Antibody Fv variants against a Streptomycetaceae transposase

Target, a transposase from Streptomycetaceae: MRCVIARFPFDLTKSGVLESMKGVKPEPVTGEFVIIGRRHYPVKQVGQVITRQDRRDFSAGEVLRAMSRLGFTCRALPEVAPARVESPLQRASAMLGTPLSV

Starting Fv, numbered sequentially along each chain: VH: QVQLQQSGPRLVRPSQTLSLTCAISGDSITSPDQAWSWIRQSPSRGLEWLGRTYAVGEGLNDYAVSVKSRITVNPDTSRNQFTLQLNSVTPEDTALYYCARFIRTYRRRYFDYWGQGTLVTVSS VL: QSALTQPASVSGSPGQSITISCTGTSSEVEDLDYVSWYQQHPDKAPKVLLYDVSKRASGVSSRFSGSKSGNTASLTISGLQAEDQADYHCSSNGSNSTTVFGGGTKLTVL

The two are predicted to dock like this:
């Protein structure tokens, strides 16, 4: 499949993507991700690995379109507010940027 | 070995167009993971990046804000070369002009091969 | 006027170490994540020394090293030699996929 990512042309295949992602540890998913080999990879990580381009040089959309055309499942985590209970501790944790288990 | 050979006039009158050519040998302008750039140098401003072309990309180039209204960088894949056109020049455009290859891949962002330089004087 | 700030000049004696700074003080600088450094001898084109802050280009002596702390990148030249007398330029990312350079630093070997 021919596509353009990060201003450069690529000829991607599903088998080529599977091979490129072999042994790649998934980064934490915070938004959009691609399911590859039953693992959830952030879309920007997949793009960087398969194209060898910097994440600043391509969009998530470029990668999502390419992965979907190849038959990979692409999902996004729902936008979820901080924990449902809005205690003073939860508000302080959000301000400090520390995760809080409830 | 990759070599960049520059050509073009050395004297340009104010309000005219500065045109320079960079011929590439030992590599293809269509090689992946590369862009082709123009950079100029003056005593007062040092090195100043002007723009780059991705030859085989979507046809979108990147240009410095200071010149983007006046600059065009054109690839010529059939001749394996690229050109700078800078319109409406003033004496402030007097500088030593370089072409350079820009490597752009993950964790590789640098200019590895440079032309010999062309000193362009803008004067009445 | 340069987007990256470098000292205008530095000097050192043979065998000493010197450091050249590159500071992203202009709003035109996006980041210093992939700083590259160039050596330029008189009447010559620049030559890449370092990229990705600290990685040496092919054939570059291990006397050249790079680092970054906060908004400042640094080039260090150890075991200073007469041939190191040159101009040194840093480069990094500008806004909107642009590239920016420092004003340059003239190194004099005394």

All structures and effects on binding described here are computed, and should be read as plausible estimates rather than measurements.

Variant 1. Light-chain N93R replaces a CDR-L3 asparagine that only grazes target R56. The variant is predicted to bind better than the starting design and becomes the running best. The arginine forms salt bridges with target D54 and D57, which probably outweigh its proximity to the positive target R56. Meanwhile, heavy-chain R104 loses its salt bridge with target D57 and gains a hydrogen bond to target Q53.

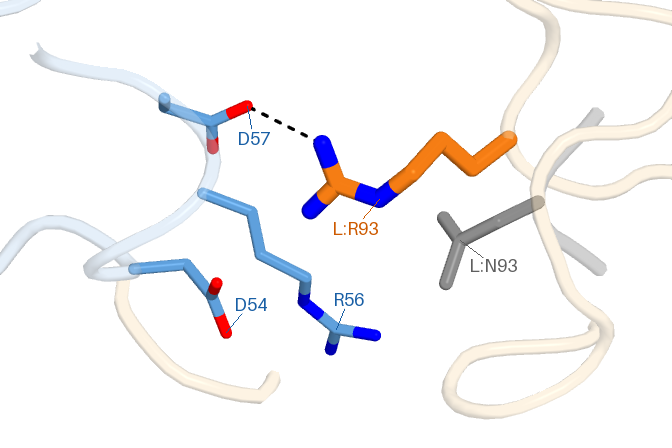
Light-chain N93R with target D54, R56 and D57, showing the old side chain in gray, the new one in orange and target residues in blue. Throughout, dashed lines are the polar contacts of just the one model drawn; only those that persist from model to model count as bonds in the text.

Variant 2. Heavy-chain R104M changes a CDR-H3 arginine that lies against target F8 and D57 and hydrogen-bonds to target Q53 and the backbone of target A6. The substitution is computed to be unfavorable and is not kept. Methionine retains the contact with F8 and the bond from its own backbone to Q53, but cannot reproduce the side-chain hydrogen bonds, a likely cause of the decline.

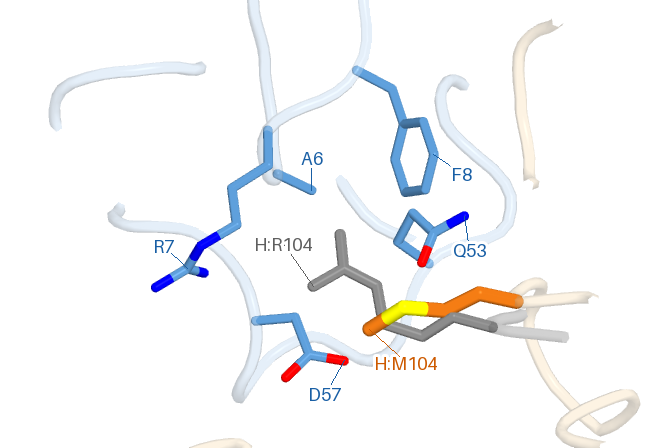
Heavy-chain R104M with target A6, R7, F8, Q53 and D57.

Variant 3. Heavy-chain D33F+V56F alters two loops. In CDR-H1, D33 forms a salt bridge with target R52 and a hydrogen bond to target Q53; in CDR-H2, V56 rests on target P9. The pair is predicted to be helpful, and both substitutions enter the running best. F33 trades the polar contacts for packing against target F8, F10 and R52, while F56 stays on P9. Heavy-chain R104 also regains its salt bridge with target D57. Covering the target's aromatic rings may explain the gain, but neither substitution can be credited separately.

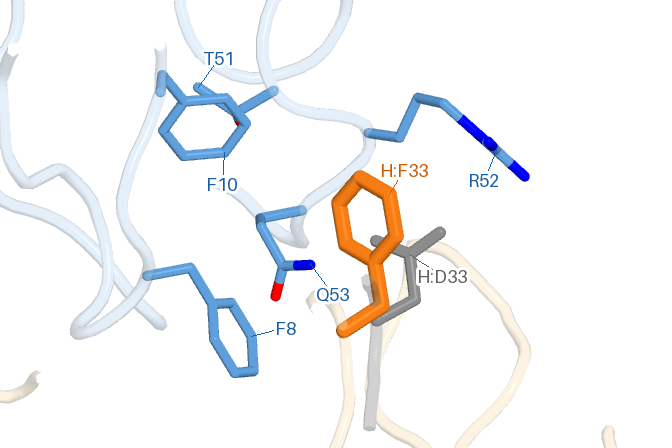
Heavy-chain D33F with target F8, F10, T51, R52 and Q53.

Variant 4. Heavy-chain F56M puts a flexible side chain in place of the ring lying on target P9. Predicted binding is about the same, so the running best retains F56. Methionine meets the same proline, suggesting that this contact does not require an aromatic ring.

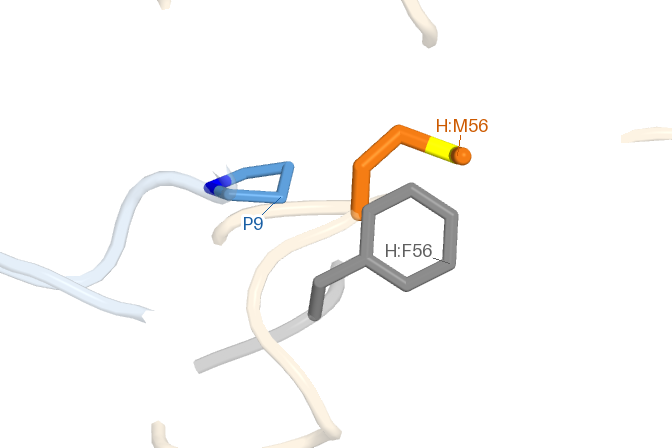
Heavy-chain F56M beside target P9.

Variant 5. Heavy-chain R104L replaces the arginine that contacts target A6, F8 and Q53 and now pairs with target D57. This variant is predicted to bind worse and is set aside. Leucine still touches F8 and keeps its backbone bond to Q53, but the side-chain hydrogen bonds and salt bridge disappear. Target R56 also switches a salt bridge from light-chain D33 to light-chain E30. As with methionine, hydrophobic bulk appears to be a poor substitute for the charged, hydrogen-bonding tip of arginine.

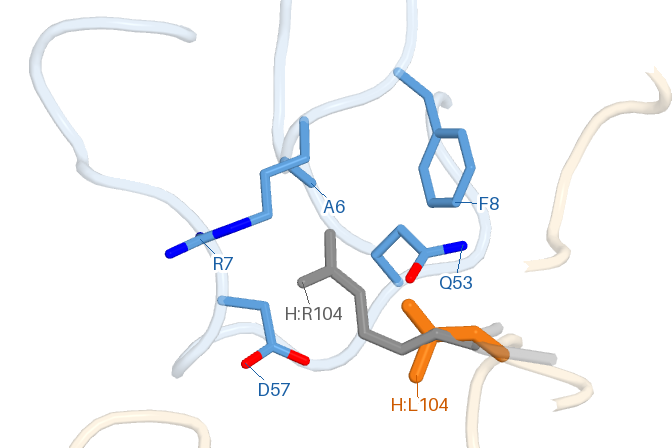
Heavy-chain R104L with target A6, R7, F8, Q53 and D57.

Variant 6. Heavy-chain R104K+T105Q changes the same arginine together with its CDR-H3 neighbor, which has only marginal contact with target R52 and Q53. The combination is computed to be unfavorable, and neither substitution is carried forward. Q105 settles against R52. K104 reaches target F8 and D57, yet lacks the salt bridge and the side-chain hydrogen bonds to target A6 and Q53. A positive charge may be insufficient without the reach and multiple donors of a guanidinium group, although the two substitutions cannot be judged apart.

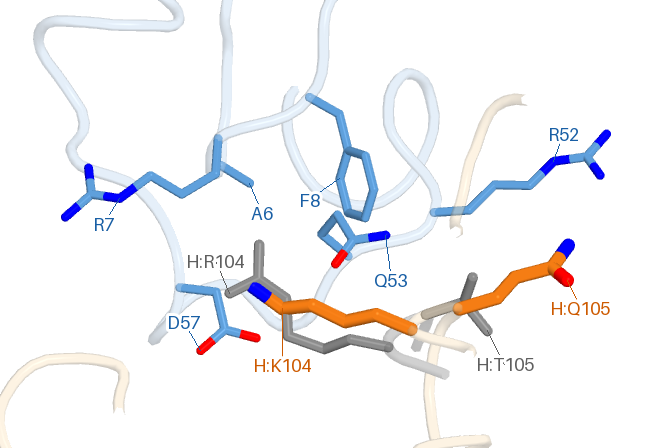
Heavy-chain R104K+T105Q with target A6, F8, R52, Q53 and D57.

Variant 7. Heavy-chain Y54W enlarges a CDR-H2 aromatic residue that sits against target R7 and F8. The Fv is predicted to bind far worse, and tyrosine stays. Tryptophan touches the same residues, so the contacts do not explain the loss. The larger indole may fit poorly in a space suited to tyrosine.

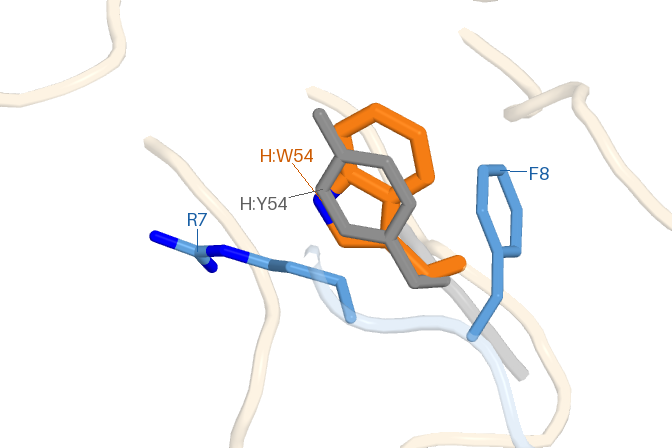
Heavy-chain Y54W beside target R7 and F8.

Variant 8. Light-chain R93G removes a side chain that, in the running best, lies along target R56 and forms a salt bridge with target D57. Its removal is predicted to be harmful and is not adopted. Glycine makes no consistent contact with the target. CDR-H3 picks up interactions with target R52 and D54, but these apparently do not make up for the lost charge pairing and packing.

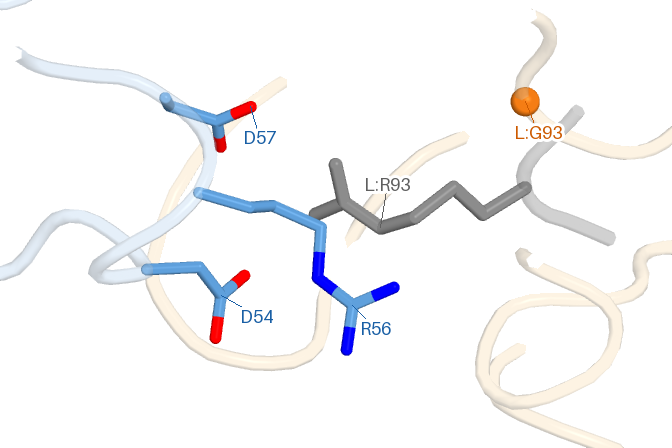
Light-chain R93G with target D54, R56 and D57.

Variant 9. Heavy-chain R104S + light-chain R93H replaces two arginines that both pair with target D57. The first also contacts target A6, F8 and Q53, and the second target R56. The result is computed to be strongly unfavorable, leaving the running best unchanged. The complex cannot be modelled with confidence, so no new contacts can be assigned. Withdrawing two positive partners from D57 is a plausible cause, but each substitution's share is unknown.

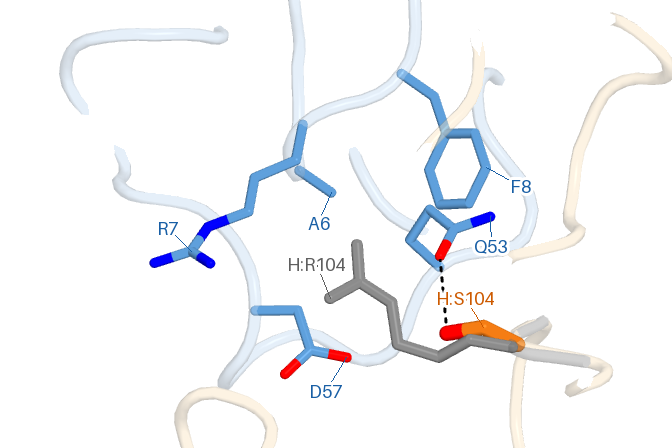
Heavy-chain R104S with target A6, R7, F8, Q53 and D57.

Variant 10. Heavy-chain Y54A trims the ring that contacts target R7 and F8 to a methyl group. The variant is predicted to bind much worse and is discarded. Alanine touches only F8, the Fv shifts on the target, and heavy-chain L60 loses its backbone hydrogen bond to R7. Together with the tryptophan result, this suggests that the size and shape of tyrosine help position CDR-H2.

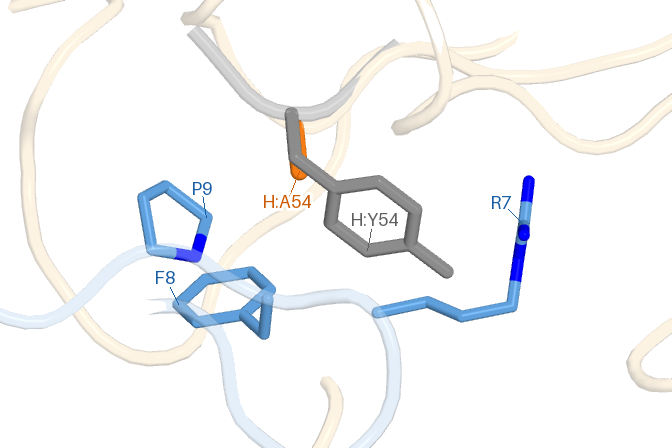
Heavy-chain Y54A with target R7, F8 and P9, the earlier Fv superimposed on the new pose.

Variant 11. Heavy-chain R108W changes a CDR-H3 residue that has no persistent contact with the target. The substitution is predicted to be harmful, so R108 remains. Tryptophan finds no stable partner on the target either, although nearby contacts rearrange: heavy-chain Y106 moves its packing from target Q48 to R52, and heavy-chain T105 hydrogen-bonds to the R52 backbone. These changes offer no clear explanation, and an indirect effect on loop shape or charge is possible.

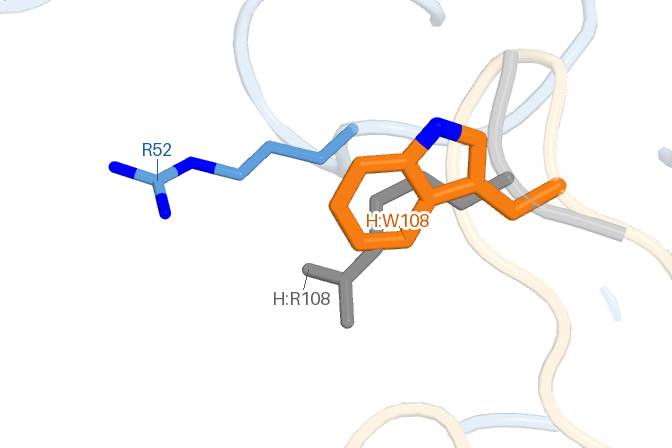
Heavy-chain R108W shown with target R52.

Variant 12. Heavy-chain Y106F removes the hydroxyl from a CDR-H3 tyrosine that leans on target Q48 and shares a backbone-to-backbone hydrogen bond with target R52. The change is predicted to be harmless but brings no gain, and the running best keeps tyrosine. Phenylalanine preserves both interactions, which implies that the hydroxyl contributes little.

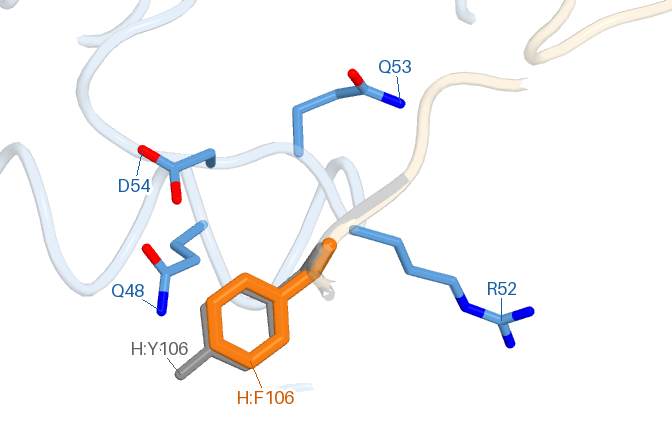
Heavy-chain Y106F with target Q48, R52, Q53 and D54.

Variant 13. Heavy-chain T105E places an acidic residue where threonine only brushes target R52 and Q53. This substitution is computed to be favorable and joins the running best. Glutamate lies against R52 and forms a salt bridge with it, while heavy-chain Y106 loses contact with target Q48. The added length and negative charge probably let this position engage an arginine that has lacked its earlier acidic partner since heavy-chain D33F.

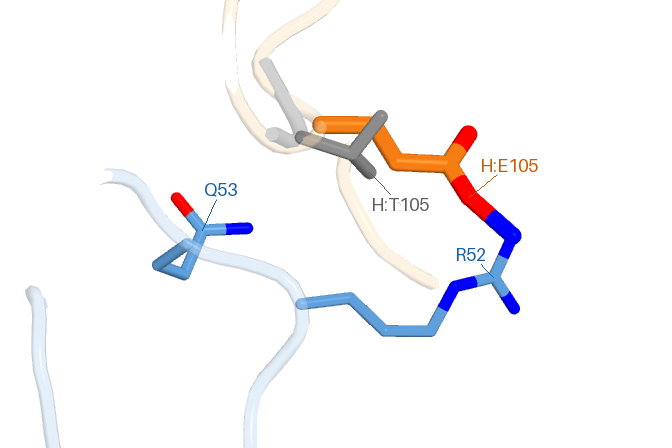
Heavy-chain T105E beside target R52 and Q53.

Variant 14. Heavy-chain F56Q exchanges the ring on target P9 for a polar amide. The variant is predicted to bind better and becomes the running best. Glutamine maintains the contact with P9, and nearby heavy-chain E58 comes to rest against target V4. Valine, phenylalanine and methionine all reach P9 too, so that contact does not explain the advantage. Glutamine may be better solvated here, or may let CDR-H2 settle more closely against the target.

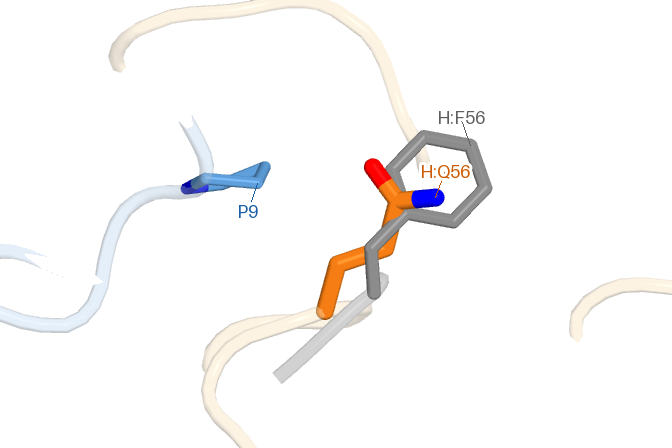
Heavy-chain F56Q beside target P9.

Variant 15. Heavy-chain L60D introduces a negative charge at a CDR-H2 leucine that lies against target R7 and hydrogen-bonds to it through the backbone. The effect is computed to be unfavorable, and leucine is retained. Aspartate keeps the backbone bond but loses the packing and forms no salt bridge. Heavy-chain F33 also loses contact with target F8, and heavy-chain R104 its salt bridge with target D57. Since heavy-chain D62 already supplies an acidic partner for R7, nonpolar contact is probably more useful here than another carboxylate.

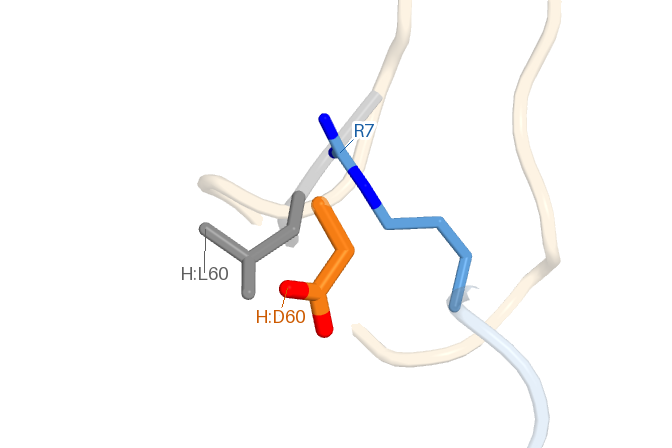
Heavy-chain L60D with target R7, the earlier Fv superimposed on the new pose.

Variant 16. Heavy-chain R104L recurs, now alongside heavy-chain E105 and Q56, with the arginine still engaging target A6, F8, Q53 and D57. In this background it is predicted to be very harmful and is rejected. Leucine again keeps only the F8 contact and the backbone bond to Q53, and heavy-chain F33 loses its contact with F8 as well. The gains at other positions do not appear to reduce the reliance on this arginine's polar interactions.

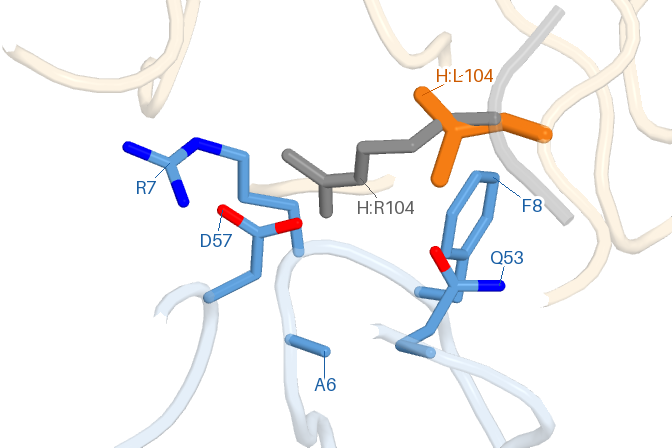
Heavy-chain R104L among target A6, R7, F8, Q53 and D57.

Variant 17. Heavy-chain Q34A shortens a CDR-H1 glutamine that scarcely reaches target F8. The substitution is computed to be roughly neutral and is not carried forward. Alanine is similarly peripheral, suggesting that the glutamine side chain adds little. Contacts of heavy-chain F33 with target F8 and heavy-chain E58 with target V4 are lost without an evident predicted cost.

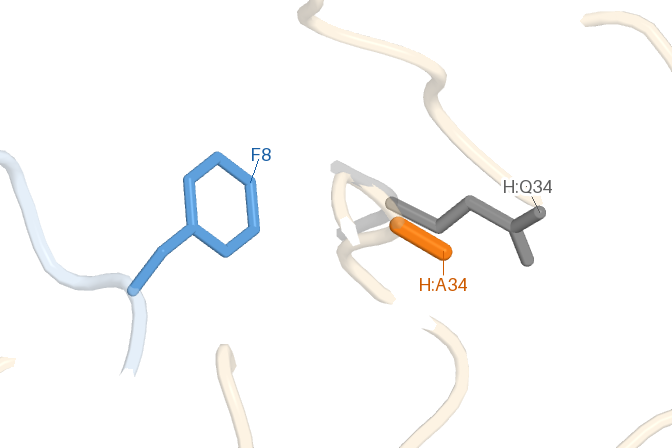
Heavy-chain Q34A shown with target F8.

The best design overall is variant 14, which differs from the start by heavy-chain D33F+V56Q+T105E and light-chain N93R. It is predicted to bind far better than the starting Fv, and its interface is modelled with confidence.

Final Fv: VH: QVQLQQSGPRLVRPSQTLSLTCAISGDSITSPFQAWSWIRQSPSRGLEWLGRTYAQGEGLNDYAVSVKSRITVNPDTSRNQFTLQLNSVTPEDTALYYCARFIREYRRRYFDYWGQGTLVTVSS VL: QSALTQPASVSGSPGQSITISCTGTSSEVEDLDYVSWYQQHPDKAPKVLLYDVSKRASGVSSRFSGSKSGNTASLTISGLQAEDQADYHCSSRGSNSTTVFGGGTKLTVL

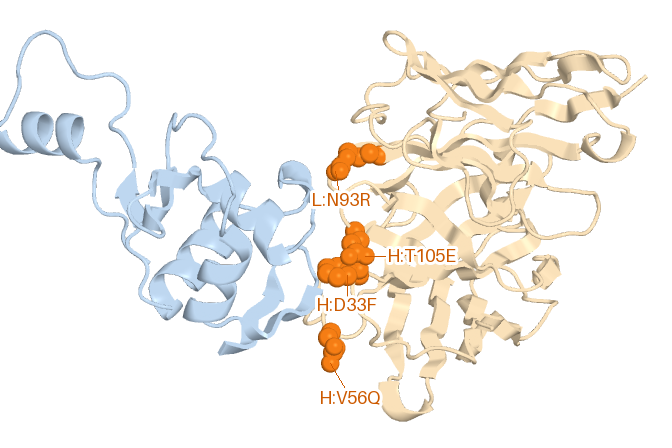
The whole final complex, with the target in pale blue, the Fv in pale orange and the side chains that differ from the start as orange spheres.

The predictions favor a binder that packs against the target segment from A6 to F10 and complements the charges from target R52 to D57. Arginine at heavy-chain 104 links these regions, and tyrosine at heavy-chain 54 fits against target R7 and F8. Heavy-chain L60 and framework D62 give R7 nonpolar contact and a counter-charge, respectively. Heavy-chain F33 covers target F8 and F10, although its separate contribution is untested, and glutamine is the preferred residue among those tried at heavy-chain 56, beside target P9.

In the charged region, the favored arrangement has glutamate at heavy-chain 105 facing target R52, and arginine at light-chain 93 joining heavy-chain R104 and R109 around target D57. Light-chain D31 and D33 pair with target R56, and light-chain Y34 hydrogen-bonds to target D54, though no variant tests these positions. The predictions argue against replacing heavy-chain R104, enlarging or truncating heavy-chain Y54, removing the light-chain R93 side chain, or introducing aspartate at heavy-chain 60 or tryptophan at heavy-chain 108.